# Side-chain requirements of an antibody interface with a Microbacterium thioredoxin family protein

A surface that places exposed hydrophobic side chains beside carboxylates poses a chemical dilemma. A binder gains by covering the nonpolar atoms, but risks stripping water from the charges without compensating them. The site studied here, a short helix and its neighbouring loops on a thioredoxin family protein from Microbacterium, had this mixed character. The binder was an antibody Fv.

Target sequence: MKIQVVHIDECPNWETTGDRVQAVLGRLGLPDVPVEFVLVETLVDAAAVGFAGSPTVLVDGEDVVPSAGQTTNIACRVYATETGLAGLPSESQIEAGIRARLS

Starting Fv: VH: QVQLVQSGAEVKKPGASVKVSCKASGYTFTNYFINWVRQAPGQGLEWMGWIIFRNGKTNYAQKVQGRVTMTADTSTSTAYMDLRSLRSDDTAVYYCARQIEVSRDRSRRSTEVWGQGTTVTVSS VL: DIVMTQTPLSLSVTPGQPASISCKSSQSVPVFFGKPAFYWYLQKPGQPPQLLIYEASNRASGVPDRFSGSGSGTDFTLKISRVEAEDVGIYYCMQFLNLLYTFGQGTKVEIK

In silico complex, binder last:
Amino acid sequence: MKIQVVHIDECPNWETTGDRVQAVLGRLGLPDVPVEFVLVETLVDAAAVGFAGSPTVLVDGEDVVPSAGQTTNIACRVYATETGLAGLPSESQIEAGIRARLS
Amino acid sequence: QVQLVQSGAEVKKPGASVKVSCKASGYTFTNYFINWVRQAPGQGLEWMGWIIFRNGKTNYAQKVQGRVTMTADTSTSTAYMDLRSLRSDDTAVYYCARQIEVSRDRSRRSTEVWGQGTTVTVSS
Amino acid sequence: DIVMTQTPLSLSVTPGQPASISCKSSQSVPVFFGKPAFYWYLQKPGQPPQLLIYEASNRASGVPDRFSGSGSGTDFTLKISRVEAEDVGIYYCMQFLNLLYTFGQGTKVEIK
């Protein structure tokens, strides 16, 4: 299992997203799962990893909050979380995505 | 100097398949789209799909989805486009190309390159 | 589907006179790092397409400064300040949207 936090420099939430991923991994007993930060600088970078706006969290290449159609390729992402709109996924959303790959 | 050199002309019957090759020289192209574009006689340009050599990821135009497979062989620097279940309206010149893409930093400069084209004729 | 509509479809120009080609997208052209993923090509008879303009307004290497591009959102324009005989051919706009490249239908430019 490999987790990627895919981001651009213009959207600052990628560090906090990384912290949330680590917290979820700790609770799941998976502290040794690698977490990679991937900077997007070109359209090819975005297309190669399935980028859906910054930050995107991928678990084995799969978005933890999949969205239909990727119309905004290189921009800050908005998440509909259980507590409202936010610029990064909730820990619950990240956990759901990681658990989907554990089976 | 970057070049894309395509395979020669093909004549096919309806229902057959064709595989066009596109050999890149003069640079590493693993981090670029290789696009396939066709042009039927007297018609405009039609995008068919792209492939990224780095991971083999592809995306196809809806019109050819299910009939096309794009692949790449990094050891020979060659991209391939395989079009199956050919119809008379697949008669076209087929191009491979590497477009200049939008990037954050101009230090990632690239050049736009087009292959010479491959004529595929589908007739009964 | 994304549709790119060019106007006019055909243009007959006296040498030395200006020409203008419009391209309208059915959806707003996305901006990446402040730059539109929007292109103009010229295809001369019997040749592959040649890039003229990328990022809506940047001339490709070797393209004369009589070519200029402008626009944003859904409306883009290519201008030729003084048409020359070598400018004859079919002009295409192209964009990248939703991981897809889409061409306009083309504009034929001829000398009167």

All structures and outcomes were computed from structure predictions, and none was measured experimentally. Residues are numbered sequentially along each chain, not by an antibody convention.

In the starting model, heavy-chain F33, W50 and I52 covered the target helix between L43 and A48. CDR-H3 ran alongside target E41 to V44, while light-chain F32 and F33 reached target I74. Each step was made on, and compared with, the working design, meaning the best one up to that point.

## Step 1: light-chain V31I

Light-chain V31, in CDR-L1, only grazed target I74. Lengthening it to isoleucine left predicted binding essentially unchanged, and the mutation was not kept. I31 was just as marginal a contact, so the extra carbon apparently found nothing to cover. Elsewhere, heavy-chain V102 lost its backbone hydrogen bond with target L43.

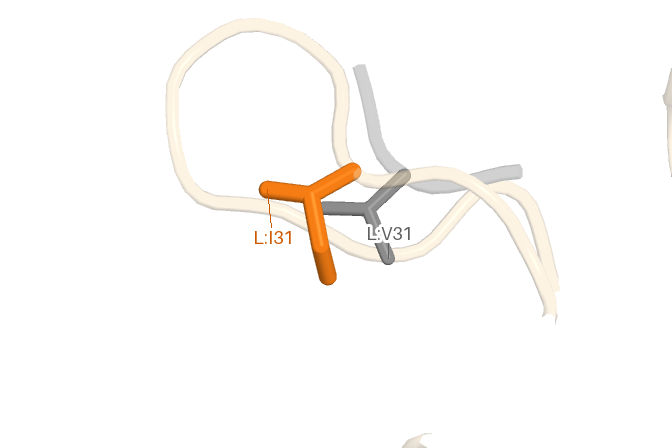
Light-chain V31I, with the old side chain in gray and the new one in orange; target residues, blue in the close-ups, are too distant to appear here. The close-ups each come from a single predicted structure, whose polar contacts are dashed; the discussion ignores those that don't recur across predictions.

## Step 2: light-chain A37V

Light-chain A37, also in CDR-L1, had no consistent contact with the target. With valine in its place, predicted affinity rose, and this became the working design. V37 reached target L43, and light-chain F32 gained contacts with target E41 and T42, although heavy-chain E101 lost its hydrogen bond to the target V44 backbone. The branched side chain probably filled space beside the exposed leucine that a methyl group could not.

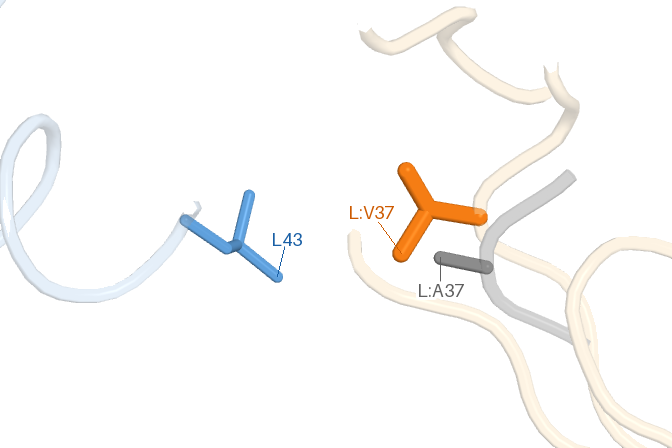
Light-chain A37V beside target L43.

## Step 3: heavy-chain R104L

Heavy-chain R104, in CDR-H3, formed a salt bridge with target E10 and lay against target E41, to which it was also hydrogen-bonded backbone to backbone. The leucine variant underperformed in silico and was set aside. L104 merely brushed both glutamates, and heavy-chain V102 lost its side-chain packing with target L43. In this setting, leucine seemed to surrender the polar interactions without finding a nonpolar surface in exchange.

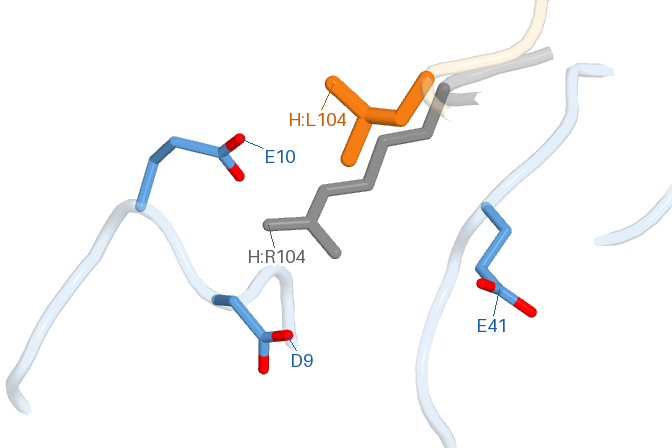
Heavy-chain R104L near target D9, E10 and E41.

## Step 4: light-chain V37R and L97W

Light-chain V37 rested against target L43, whereas light-chain L97, in CDR-L3, had no steady partner. Changing them to arginine and tryptophan, respectively, was predicted to be harmful, so neither was retained. R37 still met target L43, W97 found no lasting contact, and heavy-chain V102 lost both its packing and its hydrogen bond with that leucine. A long, charged side chain may have disturbed this hydrophobic cluster, but the effects of the two mutations could not be separated.

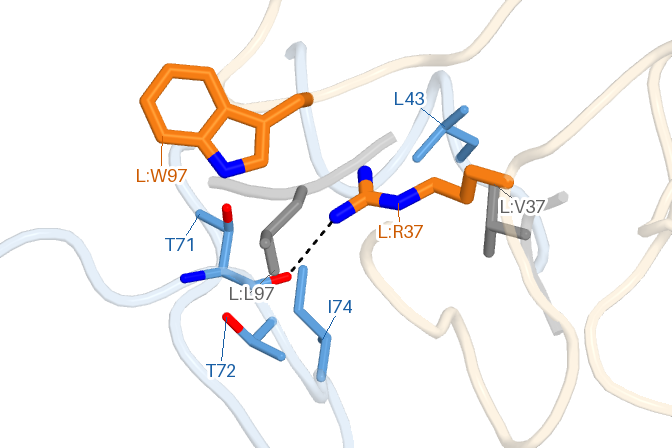
Light-chain V37R and L97W with target L43, T71, T72 and I74.

## Step 5: light-chain P30L and L99Q

Light-chain P30 touched target N73, and light-chain L99 touched target A47. They were changed together, to leucine and glutamine. Predicted binding was improved, and both mutations entered the working design.

L30 lay against target T72 and I74, while Q99 preserved the contact with target A47. Heavy-chain R104 gained contact with target I8, a hydrogen bond to the V40 backbone and a salt bridge with E41. Exchanging a rigid proline for a longer hydrophobe plausibly let CDR-L1 settle onto the target loop, though this step alone could not assign the gain to either mutation.

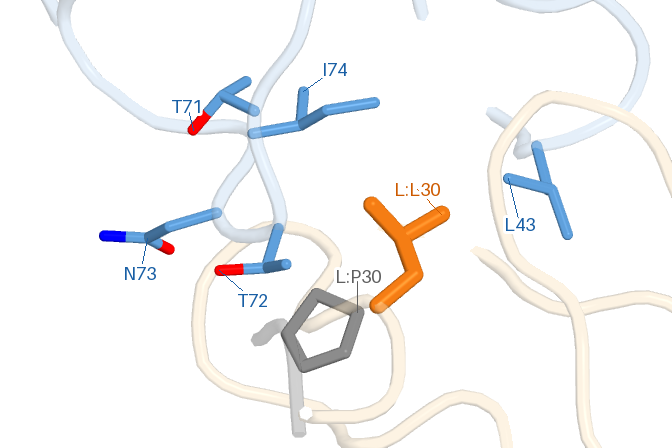
Light-chain P30L with target L43 and T71 to I74.

## Step 6: light-chain V31I

By now, light-chain V31 formed backbone hydrogen bonds with target T72 and I74. When isoleucine was tried in this setting, predicted affinity fell, and valine stayed. I31 kept those bonds and added contact with target N73, but heavy-chain R104 lost the interactions gained in step 5. Extra bulk, unrewarded when the residue was loosely engaged, may have shifted the binder now that its backbone was paired with the target.

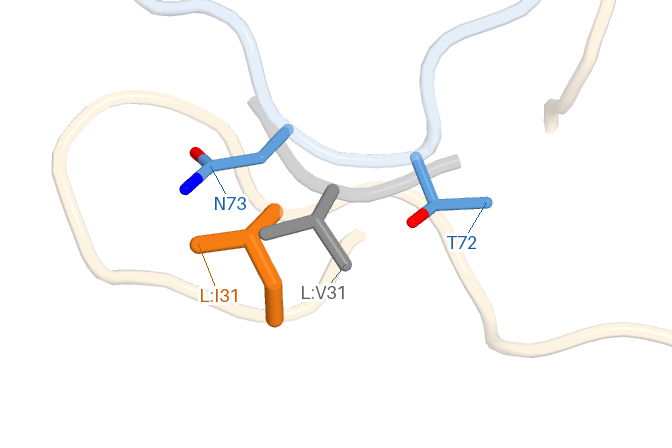
Light-chain V31I next to target T72 and N73.

## Step 7: heavy-chain D105Y

Heavy-chain D105 held its negative charge close to target E41. Replacing it with tyrosine made no appreciable difference to predicted affinity, and the working design stood. Y105 leaned on target E41, while heavy-chain R104 lost its salt bridge to that residue. Any relief of repulsion may have been offset by this loss, or the repulsion may have been weak to begin with.

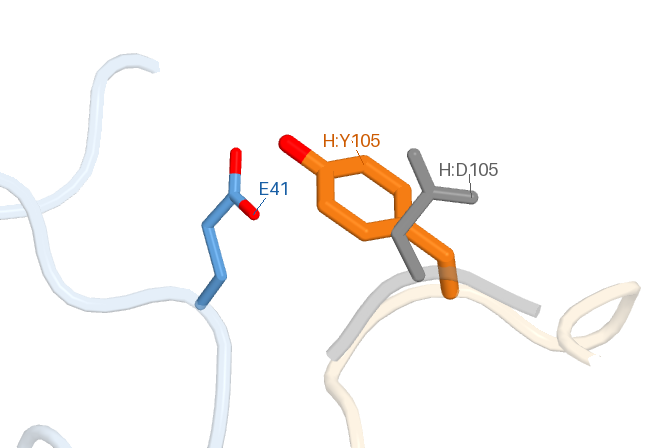
Heavy-chain D105Y beside target E41.

## Step 8: light-chain S28D and F33V

Light-chain S28 touched target T72. Light-chain F33 covered target I8, F51, I74 and A75 and shared a backbone hydrogen bond with I74. Mutating the serine to aspartate and the phenylalanine to valine was predicted to be harmless but brought no gain, so the pair was not adopted.

D28 remained against target T72. V33 kept the hydrogen bond and the target I8 contact but gave up the remaining packing. The backbone pairing may have mattered more than the aromatic ring, although compensation by the aspartate could not be excluded.

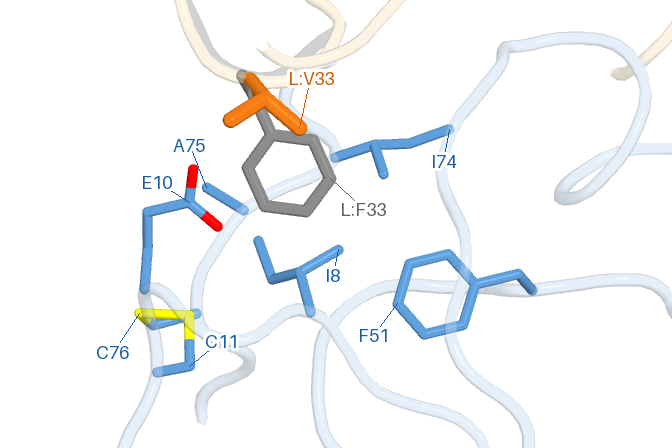
Light-chain F33V with target residues including I8, F51, I74 and A75.

## Step 9: heavy-chain R104G

In the working design, heavy-chain R104 contacted target I8 and E41, formed salt bridges with E10 and E41, and was hydrogen-bonded to the backbone of V40 and E41. Glycine at this position was expected to reduce affinity and was discarded. Only the backbone bond with target E41 survived, and light-chain F33 lost its packing with target F51 and I74. A side chain here probably both covered the target and steadied the neighbouring loop.

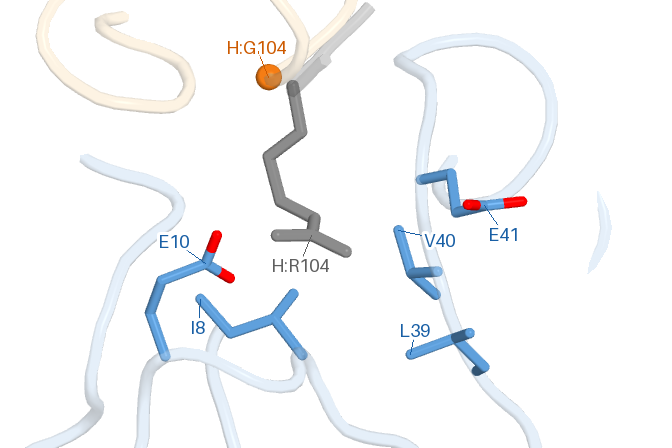
Heavy-chain R104G with target I8, E10, V40 and E41.

## Step 10: light-chain S28L

Light-chain S28, which lay against target T72, was changed to leucine. Predicted binding was reduced, and serine was retained. L28 touched the same threonine and nothing else changed notably, so the contacts did not explain the decline.

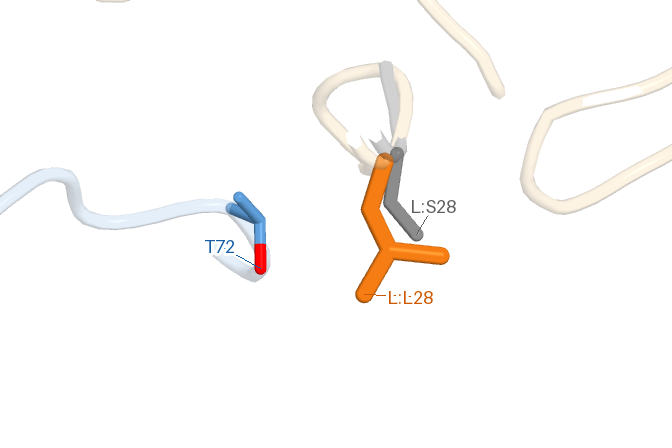
Light-chain S28L beside target T72.

## Step 11: heavy-chain D105E

Heavy-chain D105, still near the like charge of target E41, was extended to glutamate. The variant performed about as well as the working design in silico and did not replace it. Its carboxylate now lay near target E10, exchanging one acidic neighbour for another. Together with the tyrosine result, this suggested a tolerant position.

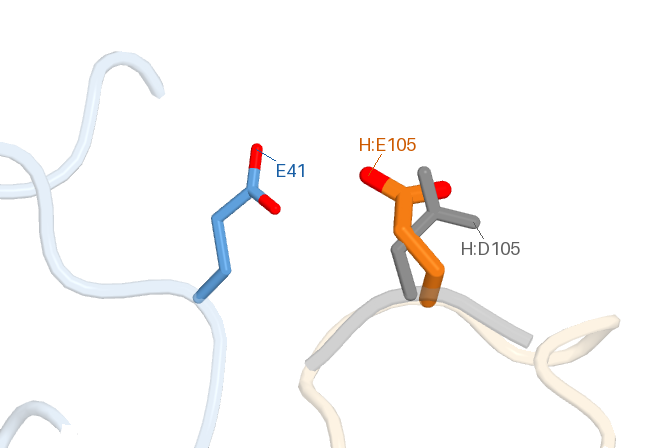
Heavy-chain D105E near target E41.

## Step 12: light-chain S28R

Arginine was next placed at light-chain S28, whose partner remained target T72. This lowered predicted affinity, and the mutation was dropped. R28 kept the threonine contact, but heavy-chain R104 lost its hold on target I8 and the V40 backbone, and light-chain F33 left target F51. Since leucine had also fared worse, whereas the smaller aspartate had been tolerated alongside F33V, size was a plausible common cause.

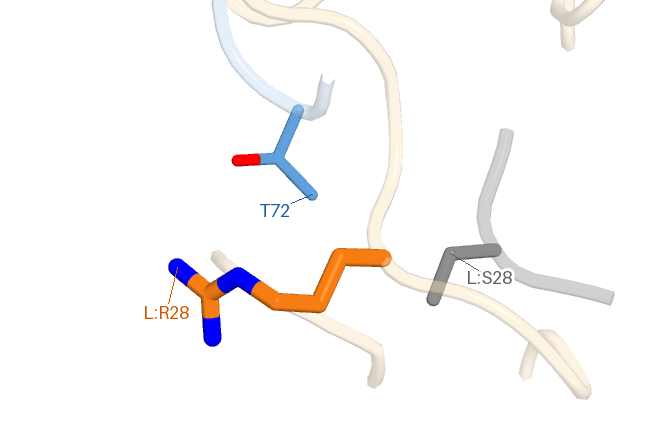
Light-chain S28R beside target T72.

## Step 13: heavy-chain R104L

Heavy-chain R104, with its salt bridges to target E10 and E41 and its contact with I8, was again mutated to leucine, now in the presence of light-chain L30 and Q99. The variant outperformed the working design in silico and took its place.

The salt bridges and the bond to target V40 disappeared, but L104 nestled against target I8 and E41 and kept the backbone hydrogen bond with E41. Light-chain F32 also gained contact with target A46. The light-chain mutations of step 5 had apparently brought target I8 within reach of this position. Leucine could then bury nonpolar surface, which it had not done in step 3 and glycine could not do, without the cost of desolvating a charge.

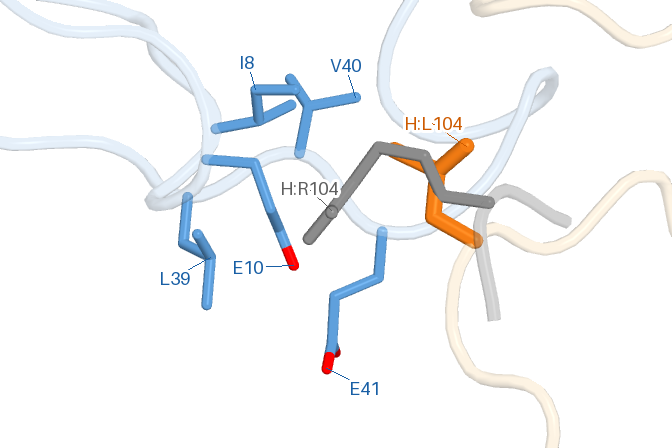
Heavy-chain R104L with target I8, E10, V40 and E41.

## Step 14: light-chain L30P

Light-chain L30, which covered target T72 and I74, was returned to proline, with light-chain Q99 left in place. Predicted affinity fell sharply, and leucine was kept. P30 only skimmed target T72 and N73, while heavy-chain L104 lost both target I8 and its backbone bond with E41. This single reversion isolated the value of L30 and supported the inference that CDR-L1 helped seat CDR-H3.

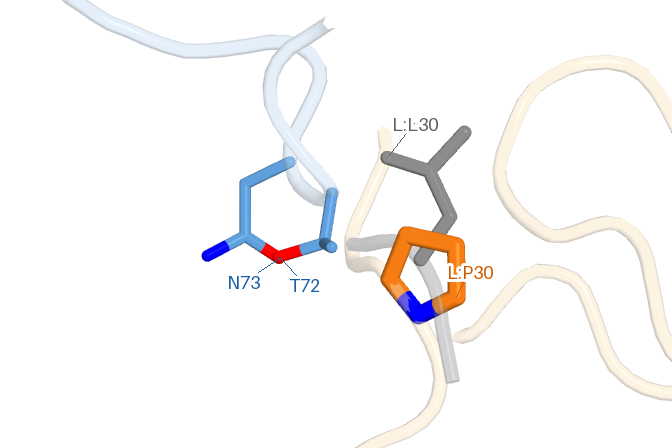
Light-chain L30P near target T72 and N73, with the old binder laid onto the new pose.

## Step 15: light-chain F32M

Light-chain F32 sat among target T42, L43, A46 and I74. Substituting methionine was predicted to be very harmful, and the working design was left as it was. M32 retained these contacts except for target A46, but heavy-chain V102 lost its packing with target L43, and heavy-chain L104 lost its packing with I8 and E41. A flexible thioether evidently could not replace the broad, rigid ring, which probably braced the junction between the target's helix and loop.

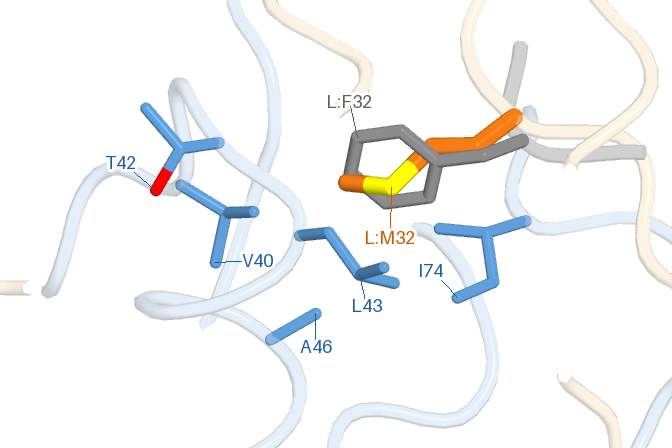
Light-chain F32M among target V40, T42, L43, A46 and I74.

## The resulting design and the preferences of the site

The best design was that of step 13, carrying light-chain P30L, A37V and L99Q and heavy-chain R104L. Its predicted binding was far better than that of the starting Fv, and its interface was modelled with confidence.

Final Fv: VH: QVQLVQSGAEVKKPGASVKVSCKASGYTFTNYFINWVRQAPGQGLEWMGWIIFRNGKTNYAQKVQGRVTMTADTSTSTAYMDLRSLRSDDTAVYYCARQIEVSLDRSRRSTEVWGQGTTVTVSS VL: DIVMTQTPLSLSVTPGQPASISCKSSQSVLVFFGKPVFYWYLQKPGQPPQLLIYEASNRASGVPDRFSGSGSGTDFTLKISRVEAEDVGIYYCMQFLNQLYTFGQGTKVEIK

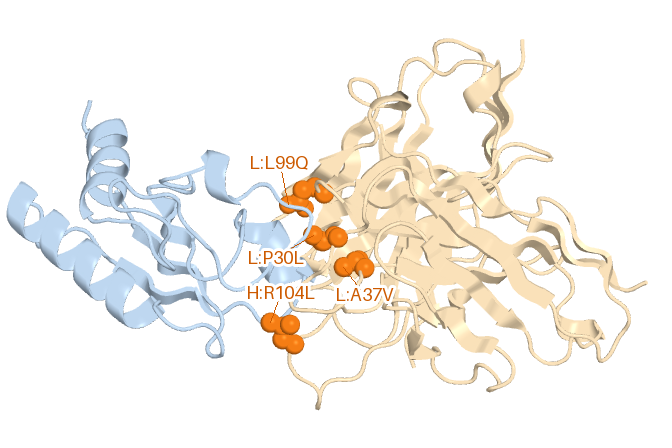
The final complex, with the target in pale blue, the binder in pale orange and the side chains that differ from the start as orange spheres.

The predictions favored well-fitted hydrophobic side chains supported by backbone hydrogen bonds. Target L43 was enclosed by light-chain F32, V37 and F96 and heavy-chain F33 and V102. There, the aromatic ring of light-chain F32 was strongly preferred to methionine, and the branched light-chain V37 to alanine. Target T72 and I74 were best served by leucine at light-chain position 30, with light-chain V31 and F33 pairing with the loop's backbone. Once that arrangement was present, heavy-chain position 104 favored leucine against target I8 over an arginine bridging the glutamates.

Heavy-chain W50, I52 and K57 engaged the target helix around A47, and heavy-chain N31 and R54 gave target D45 polar partners, but these positions were never varied. Heavy-chain position 105 was tolerant, and the contribution of light-chain Q99 was never isolated.

The predictions argued against proline at light-chain position 30, added bulk at light-chain positions 28 and 31, the light-chain V37R and L97W combination, and glycine at heavy-chain position 104. They also favored retesting a rejected mutation after the interface had shifted, because the same leucine was predicted to be harmful in one setting and helpful in another.